The target is a bacterial cytochrome c-type biogenesis protein H Ig-like domain-containing protein.

Target sequence: MKKVLAFLTLFIFSCQPVPKNVPIEKYRNQFIKGVVDVSAELKSKIPNGDHFLIISVRDLENPMPVAVLRVKNPKFPYNFKITGKNKIDNSRIMEGDVILTARVSRSPMAEAQKGDLLGSLQTKVGTQNNNILINAEVK

Starting nanobody, numbered sequentially: QLQLVESGGGLVQAGGSMRLSCAASGSVIDFWSGWHRQAPGKQRELVAAITNSRTNYDDSVKGRFTISRDNTKNTVYLQMNSLKVEDTAVYYCARLTVTRDFAFYWGQGTQVTVSS

Computed backbone of the complex, before any changes:
């Protein structure tokens, strides 16, 4: 469940002389760890020249990413860690169910291009061992 | 412009089965597809989702509902078995696709009514 109440709870706790671990704990749990790999069928399509791995975190109902990690010239399998430092909007707590998208592209830009390699995974913030398989290509 | 067409809703007796469909108007590559539902007086909730890597289910529907995808028909399905009165809701399909950037598309919803 999306945590509008949790956001309000965090905001209330952070403004009161009550146990300070509740707001801090949500910030500490703002991470996602895992591995991105490319399917055997698509490994030959990884660009030989400069290219990027772009991992984006999205809420289930918001088309704009809440966090983005960009890696130039990644080696696969790629171990990733996304934290609050990767948030686009620092005023928002990254929490709950999210969609991870992984894109291999010659461009670092958000716009997908023909030939980009793609994968996705639904997970929860605060988890590890998230395996994202890149197994689709933009035609 | 991509359009989603939901179908398959209606009236069913408790214990029955129903399959919902969510067809896209064109060829798409989905990163995420999900079925949400909204019961009267309640908040909309995600009940099932499918990505390239796995499926996810709300605890209230595990073992009873199955989400699947047929890429050749650009259609996402929700098979609902062992239906209960509390499954009564408007069911919405949502899909995250790629265009210039990533975009969510939503269907207009289909009513599912489970009678006791």
């Amino acid at each position: 469940m999306k945590k509008v109440l949790a956001f309000l709870t965090l905001f209330i706790f952070s403004c009161q002389p009550v146990p300070k671990n509740v707001p801090i704990e949500k910030y500490r749990n703002q991470f996602i760890k895992g591995v991105v790999d490319v399917s055997a069928e698509l490994k030959s399509k990884i660009p030989n020249g400069d290219h990027f791995l772009i991992i984006s975190v999205r809420d289930l109902e918001n088309p704009m990413p809440v966090a983005v990690l960009r890696v130039k010239n990644p080696k696969f399998p790629y171990n990733f860690k996304i934290t609050g430092k990767n948030k686009i909007d620092n005023s928002r707590i990254m929490e709950g169910d999210v969609i991870l998208t992984a894109r291999v592209s010659r461009s670092p830009m958000a716009e997908a291009q023909k030939g980009d390699l793609l994968g996705s995974l639904q997970t929860k913030v605060g988890t590890q061992n998230n395996n994202i398989l890149i197994n689709a290509e933009v035609k | 412009q991509l359009q989603l067409v939901e179908s398959g809703g209606g009236l069913v007796q408790a214990g029955g089965s129903m399959r919902l469909s969510c067809a896209a108007s064109g060829s798409v590559i989905d990163f995420w597809s999900g079925w949400h539902r909204q019961a009267p007086g309640k908040q909309r909730e995600l009940v099932a989702a499918i990505t390239n890597s796995r499926t996810n289910y709300d605890d209230s529907v595990k073992g009873r509902f199955t989400i699947s995808r047929d890429n050749t028909k650009n259609t996402v399905y929700l098979q609902m078995n062992s239906l209960k009165v509390e499954d009564t809701a408007v069911y919405y399909c949502a899909r995250l696709t790629v265009t210039r950037d990533f975009a969510f598309y939503w269907g207009q919803g289909t009513q599912v009514t489970v009678s006791s």

All structures and outcomes here are computed predictions, and none has been confirmed by experiment.

## Mutant N52S

In the binder's CDR2, N52 hydrogen-bonds to target N135 and, through its backbone, to target S120. What happens with the shorter serine?

Result: The mutant ranks far higher and becomes the best design so far. S52 keeps the backbone bond and trades N135 for hydrogen bonds to the backbone of target S120 and L133, while binder S53 gains one to the backbone of target N131. The small hydroxyl side chain probably fits more closely against these strands.

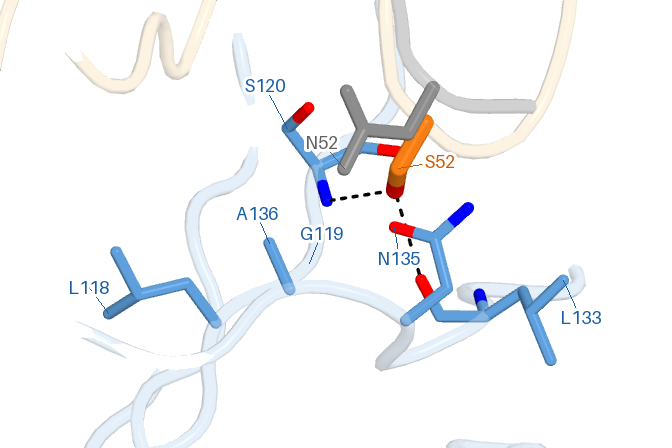
N52S near target S120, L133 and N135, with the old side chain gray, the new one orange and target residues blue. These views use one predicted model apiece and draw its polar contacts as dashes; some don't hold up in repeat predictions, and the text doesn't count them.

## Mutant R54H

Binder R54, also in CDR2, rests against target L121. Can a histidine ring take its place?

Result: The modelled interface deteriorates sharply, and R54 stays. No reliable pose emerges, so contacts cannot explain the loss.

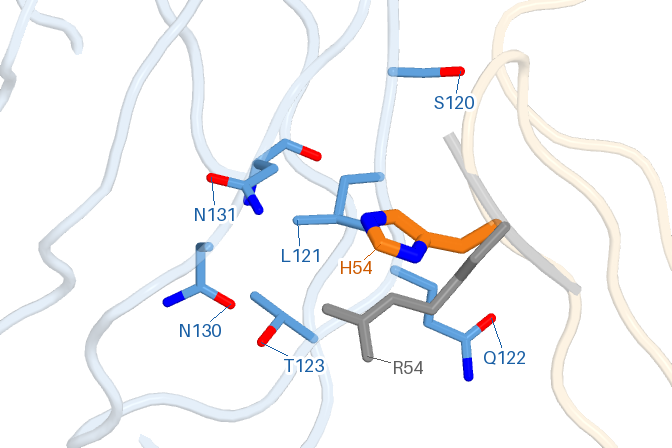
R54H laid onto the earlier design's pose, near target L121 and Q122.

## Mutant F104H

In CDR3, binder F104 lies against target E61, N62, P63 and I99. How does a smaller, more polar ring fare?

Result: It ranks far lower, with no dependable placement, and is dropped. Histidine may be a poor partner for the nonpolar surfaces of target P63 and I99.

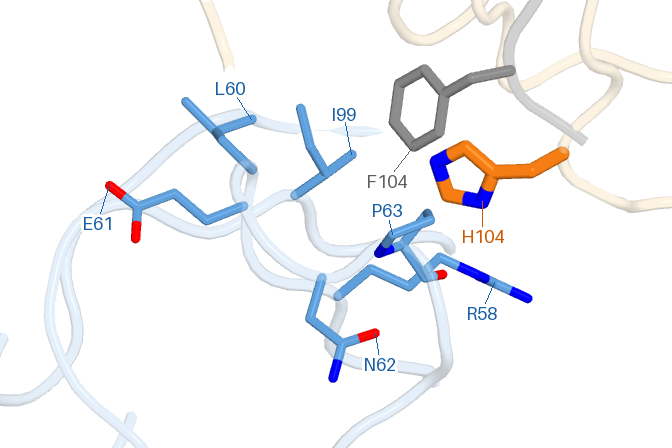
F104H with target E61, N62, P63 and I99.

## Mutant A103P

The neighboring binder residue, A103, only grazes target P63. What does proline do here?

Result: The ranking falls steeply and the pose becomes uncertain, so alanine remains. Proline restricts the backbone and removes its amide hydrogen, which could disturb the shape of CDR3.

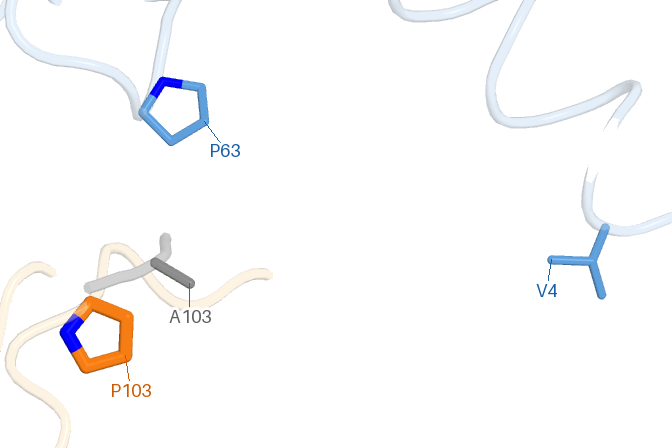
A103P with target V4 and P63.

## Mutant F104Y

Binder F104 covers target I99 and the loop from E61 to P63. What follows when tyrosine adds a hydroxyl to its ring?

Result: This mutant ranks much lower, lacks a convincing pose and is set aside. Together with the histidine result, this suggests that the site prefers a wholly nonpolar ring.

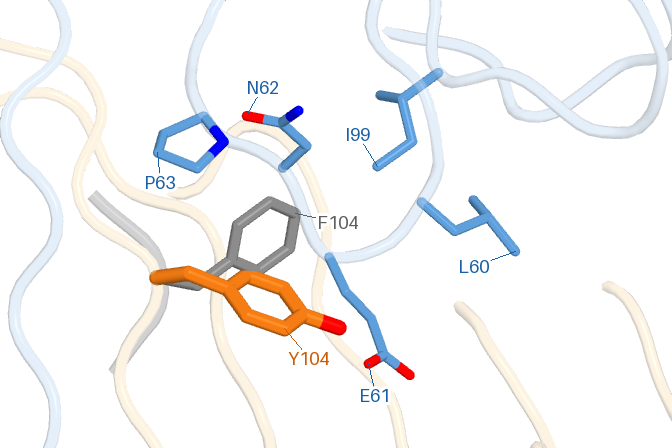
F104Y laid onto the earlier design's pose, beside target E61, N62, P63 and I99.

## Mutant S53W

In CDR2, binder S53 touches target L121 and hydrogen-bonds to the backbone of target S120, N131 and L133. How does tryptophan compare?

Result: The modelled interface deteriorates greatly, leaving no trustworthy pose, and S53 is retained. Tryptophan lacks serine's hydroxyl and is probably too bulky to sit so near the target backbone.

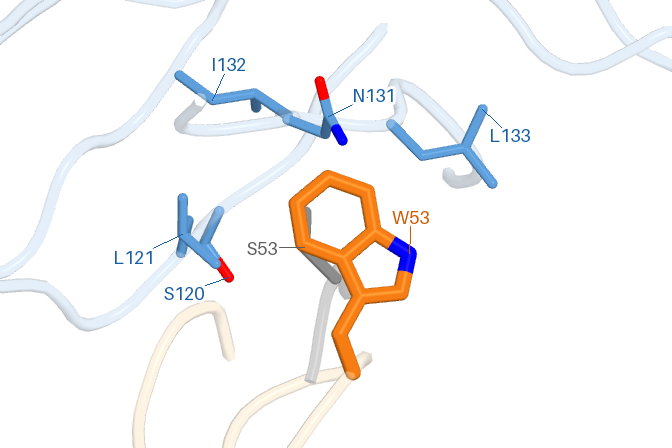
S53W with target S120, L121, N131 and L133.

## Mutant F31I

In CDR1, binder F31 contacts target T101, L118 and S120, and its backbone hydrogen-bonds to that serine. What if branched isoleucine replaces the ring?

Result: The modelled interface improves, making N52S/F31I the best design so far. I31 keeps the backbone bond and the packing on target T101 and L118, but no longer packs against S120. Isoleucine seems to suit this partly nonpolar patch, though the contacts do not explain the gain.

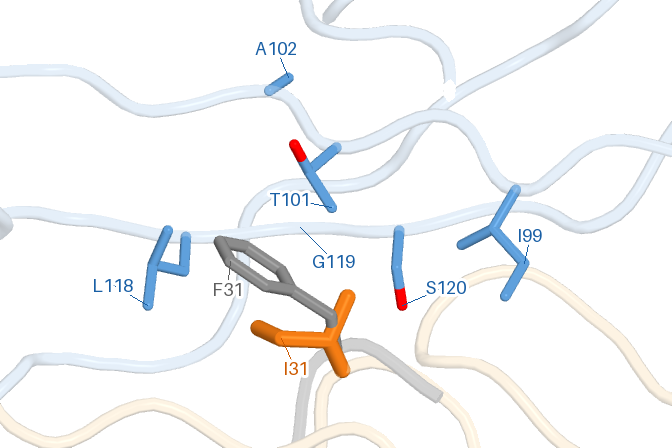
F31I with target T101, L118 and S120.

## Mutant F102I

Binder F102, in CDR3, leans on target R58. How does the same change to isoleucine play out here?

Result: The mutant ranks far lower and is not kept. I102 still meets target R58, and new packing appears on target S120, L60 and V138. However, binder S52 loses its hydrogen bonds to target S120, and binder T51 loses contact with target L121. The cost may come from this loosening of CDR2.

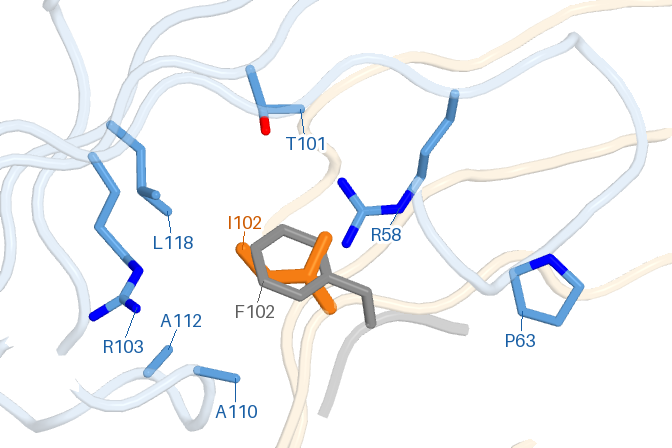
F102I with target R58, P63 and A110.

## Mutant I31F/F102I/A103G

Binder I31 sits on target T101 and L118, binder F102 on target R58, and binder A103 at the edge of target P63. What comes of restoring F31 alongside isoleucine at 102 and glycine at 103?

Result: The ranking is essentially unchanged, and the best design so far stands. F31 regains packing on target S120, while I102 and G103 make only faint contact. Binder L96 and V98 pick up target R58 and L118 respectively, but contacts with target E111, A112 and N62 are lost. These gains and losses may cancel.

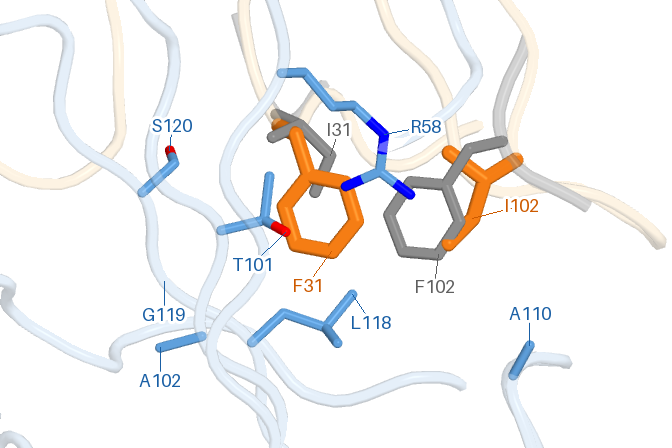
I31F and F102I with target R58, T101, L118 and S120.

## Mutant T51H

In CDR2, binder T51 lies along target S120, L121 and Q122. What is the effect of histidine?

Result: A much lower ranking and an unresolved pose leave T51 in place. The larger ring plausibly crowds the target strand.

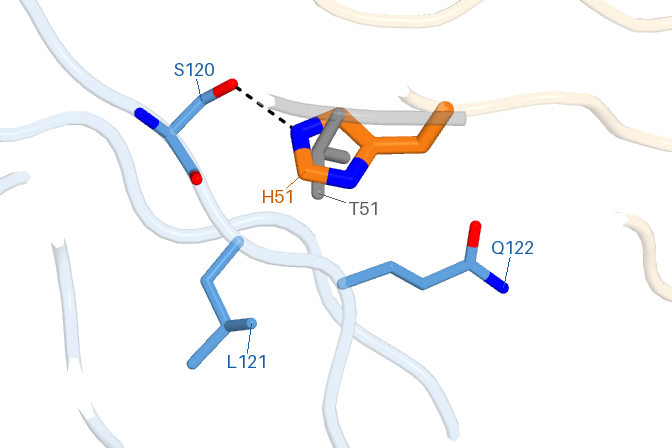
T51H with target S120, L121 and Q122.

## Mutant A103G

Binder A103 makes only glancing contact with target P63. What does glycine do on its own?

Result: The modelled interface deteriorates severely, with no settled pose, so A103 stays. Since proline also ranks lower, alanine may support a particular loop shape. The earlier triple mutant tolerates glycine, so its effect appears to depend on the surrounding sequence.

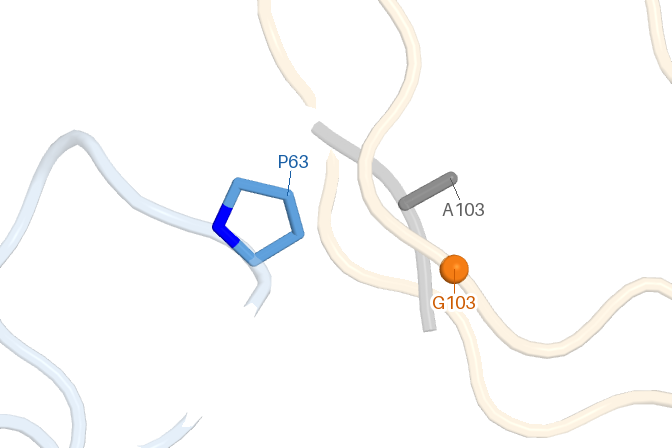
A103G beside target P63.

## Mutant W32Q/A49Q/R54Y

Binder W32, in CDR1, touches target I99 and hydrogen-bonds to target Q122, which binder A49 in CDR2 just brushes. Binder R54 contacts target L121 and the backbone of Q122. How do two glutamines and a tyrosine fare?

Result: The combination ranks far lower, cannot be placed reliably and is discarded. Losing tryptophan's broad surface may contribute, but no single replacement can be blamed.

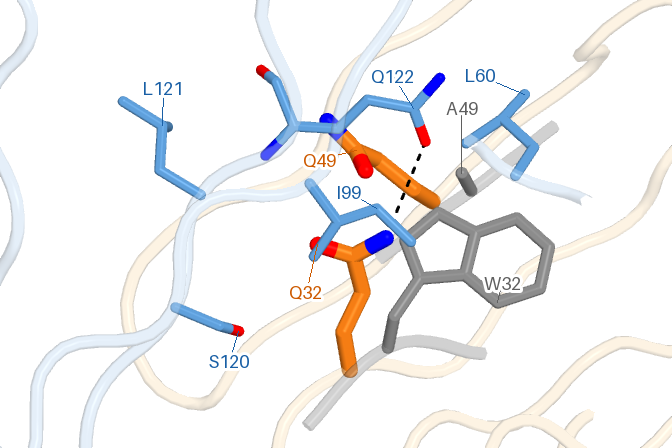
W32Q and A49Q with target L60, I99 and Q122.

## Mutant R54E

Binder R54 rests on target L121 and hydrogen-bonds to the backbone of target Q122. What happens when its charge is reversed?

Result: The mutant ranks lower and is not carried forward. E54 still touches target L121, and binder S52 gains contact with target G119, but the bond to Q122 disappears. Glutamate cannot donate that bond, and its charge may be poorly accommodated here.

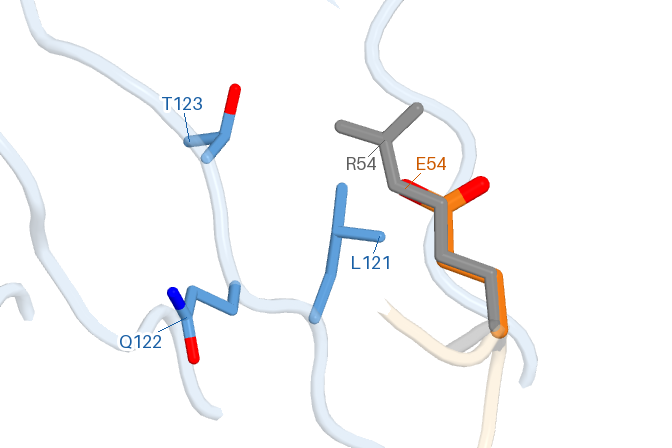
R54E with target L121, Q122 and T123.

## Mutant W32F

Binder W32 packs against target I99 and Q122 and hydrogen-bonds to the latter. Can phenylalanine stand in?

Result: The ranking holds about level, and W32 is kept. F32 loses the hydrogen bond but retains the packing and adds target L60. Binder L46 and A49 gain contacts as binder N56 and W106 lose theirs. Aromatic packing may matter more here than the bond.

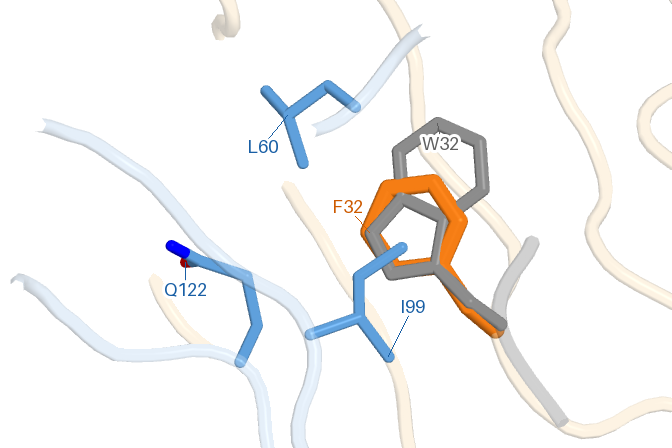
W32F with target L60, I99 and Q122.

## Mutant I31F/R54G/F102I

Binder I31 contacts target T101 and L118, binder R54 target L121 and Q122, and binder F102 target R58. What if F31 and I102 come with glycine at 54?

Result: The modelled interface improves, and this becomes the best design so far. F31 spreads over target T101, L118, G119 and S120, G54 has no steady contact, and I102 only skims the target. Binder V98 gains target L118, while binder R100 loses target E111 and A112. Glycine might let CDR2 settle more easily, but no mutant isolates it, so the credit belongs to the combination.

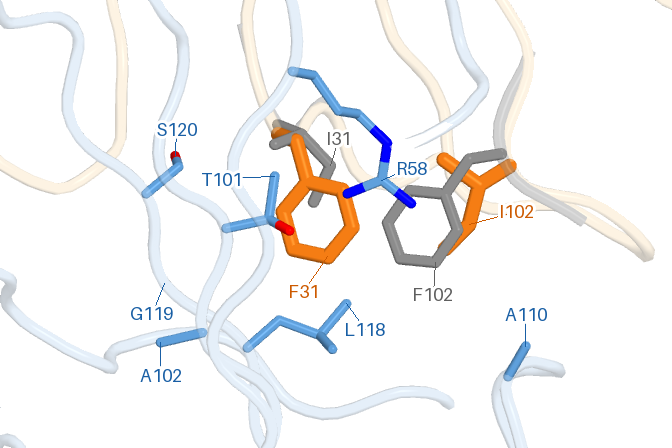
I31F and F102I with target R58, T101, L118, G119 and S120.

## What the predictions favor

The best design overall is N52S/R54G/F102I, with F31 as in the starting sequence. It ranks far higher than the start, and its interface is predicted with confidence.

Final sequence: QLQLVESGGGLVQAGGSMRLSCAASGSVIDFWSGWHRQAPGKQRELVAAITSSGTNYDDSVKGRFTISRDNTKNTVYLQMNSLKVEDTAVYYCARLTVTRDIAFYWGQGTQVTVSS

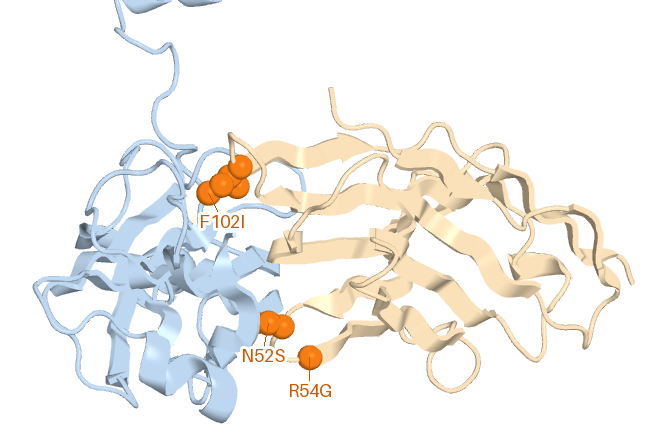
The whole final complex, with the target pale blue, the binder pale orange and side chains that differ from the start as orange spheres.

The predictions favor small hydroxyl side chains at binder positions 51 to 53, which hydrogen-bond to the target backbone at S120 and L133. They also favor a hydrophobic residue at binder 31, phenylalanine or isoleucine, over target T101 and L118, and an aromatic one at binder 32 by target I99 and Q122. In CDR3 they prefer F104 against the target loop from L60 to P63, with A103 beside it.

In the binder, they disfavor bulky rings at 51 and 53, polar rings at 104, proline at 103, and histidine or glutamate at 54. F102I and A103G each rank far lower alone yet are tolerated in certain combinations, so such replacements are best judged together with the rest of the sequence.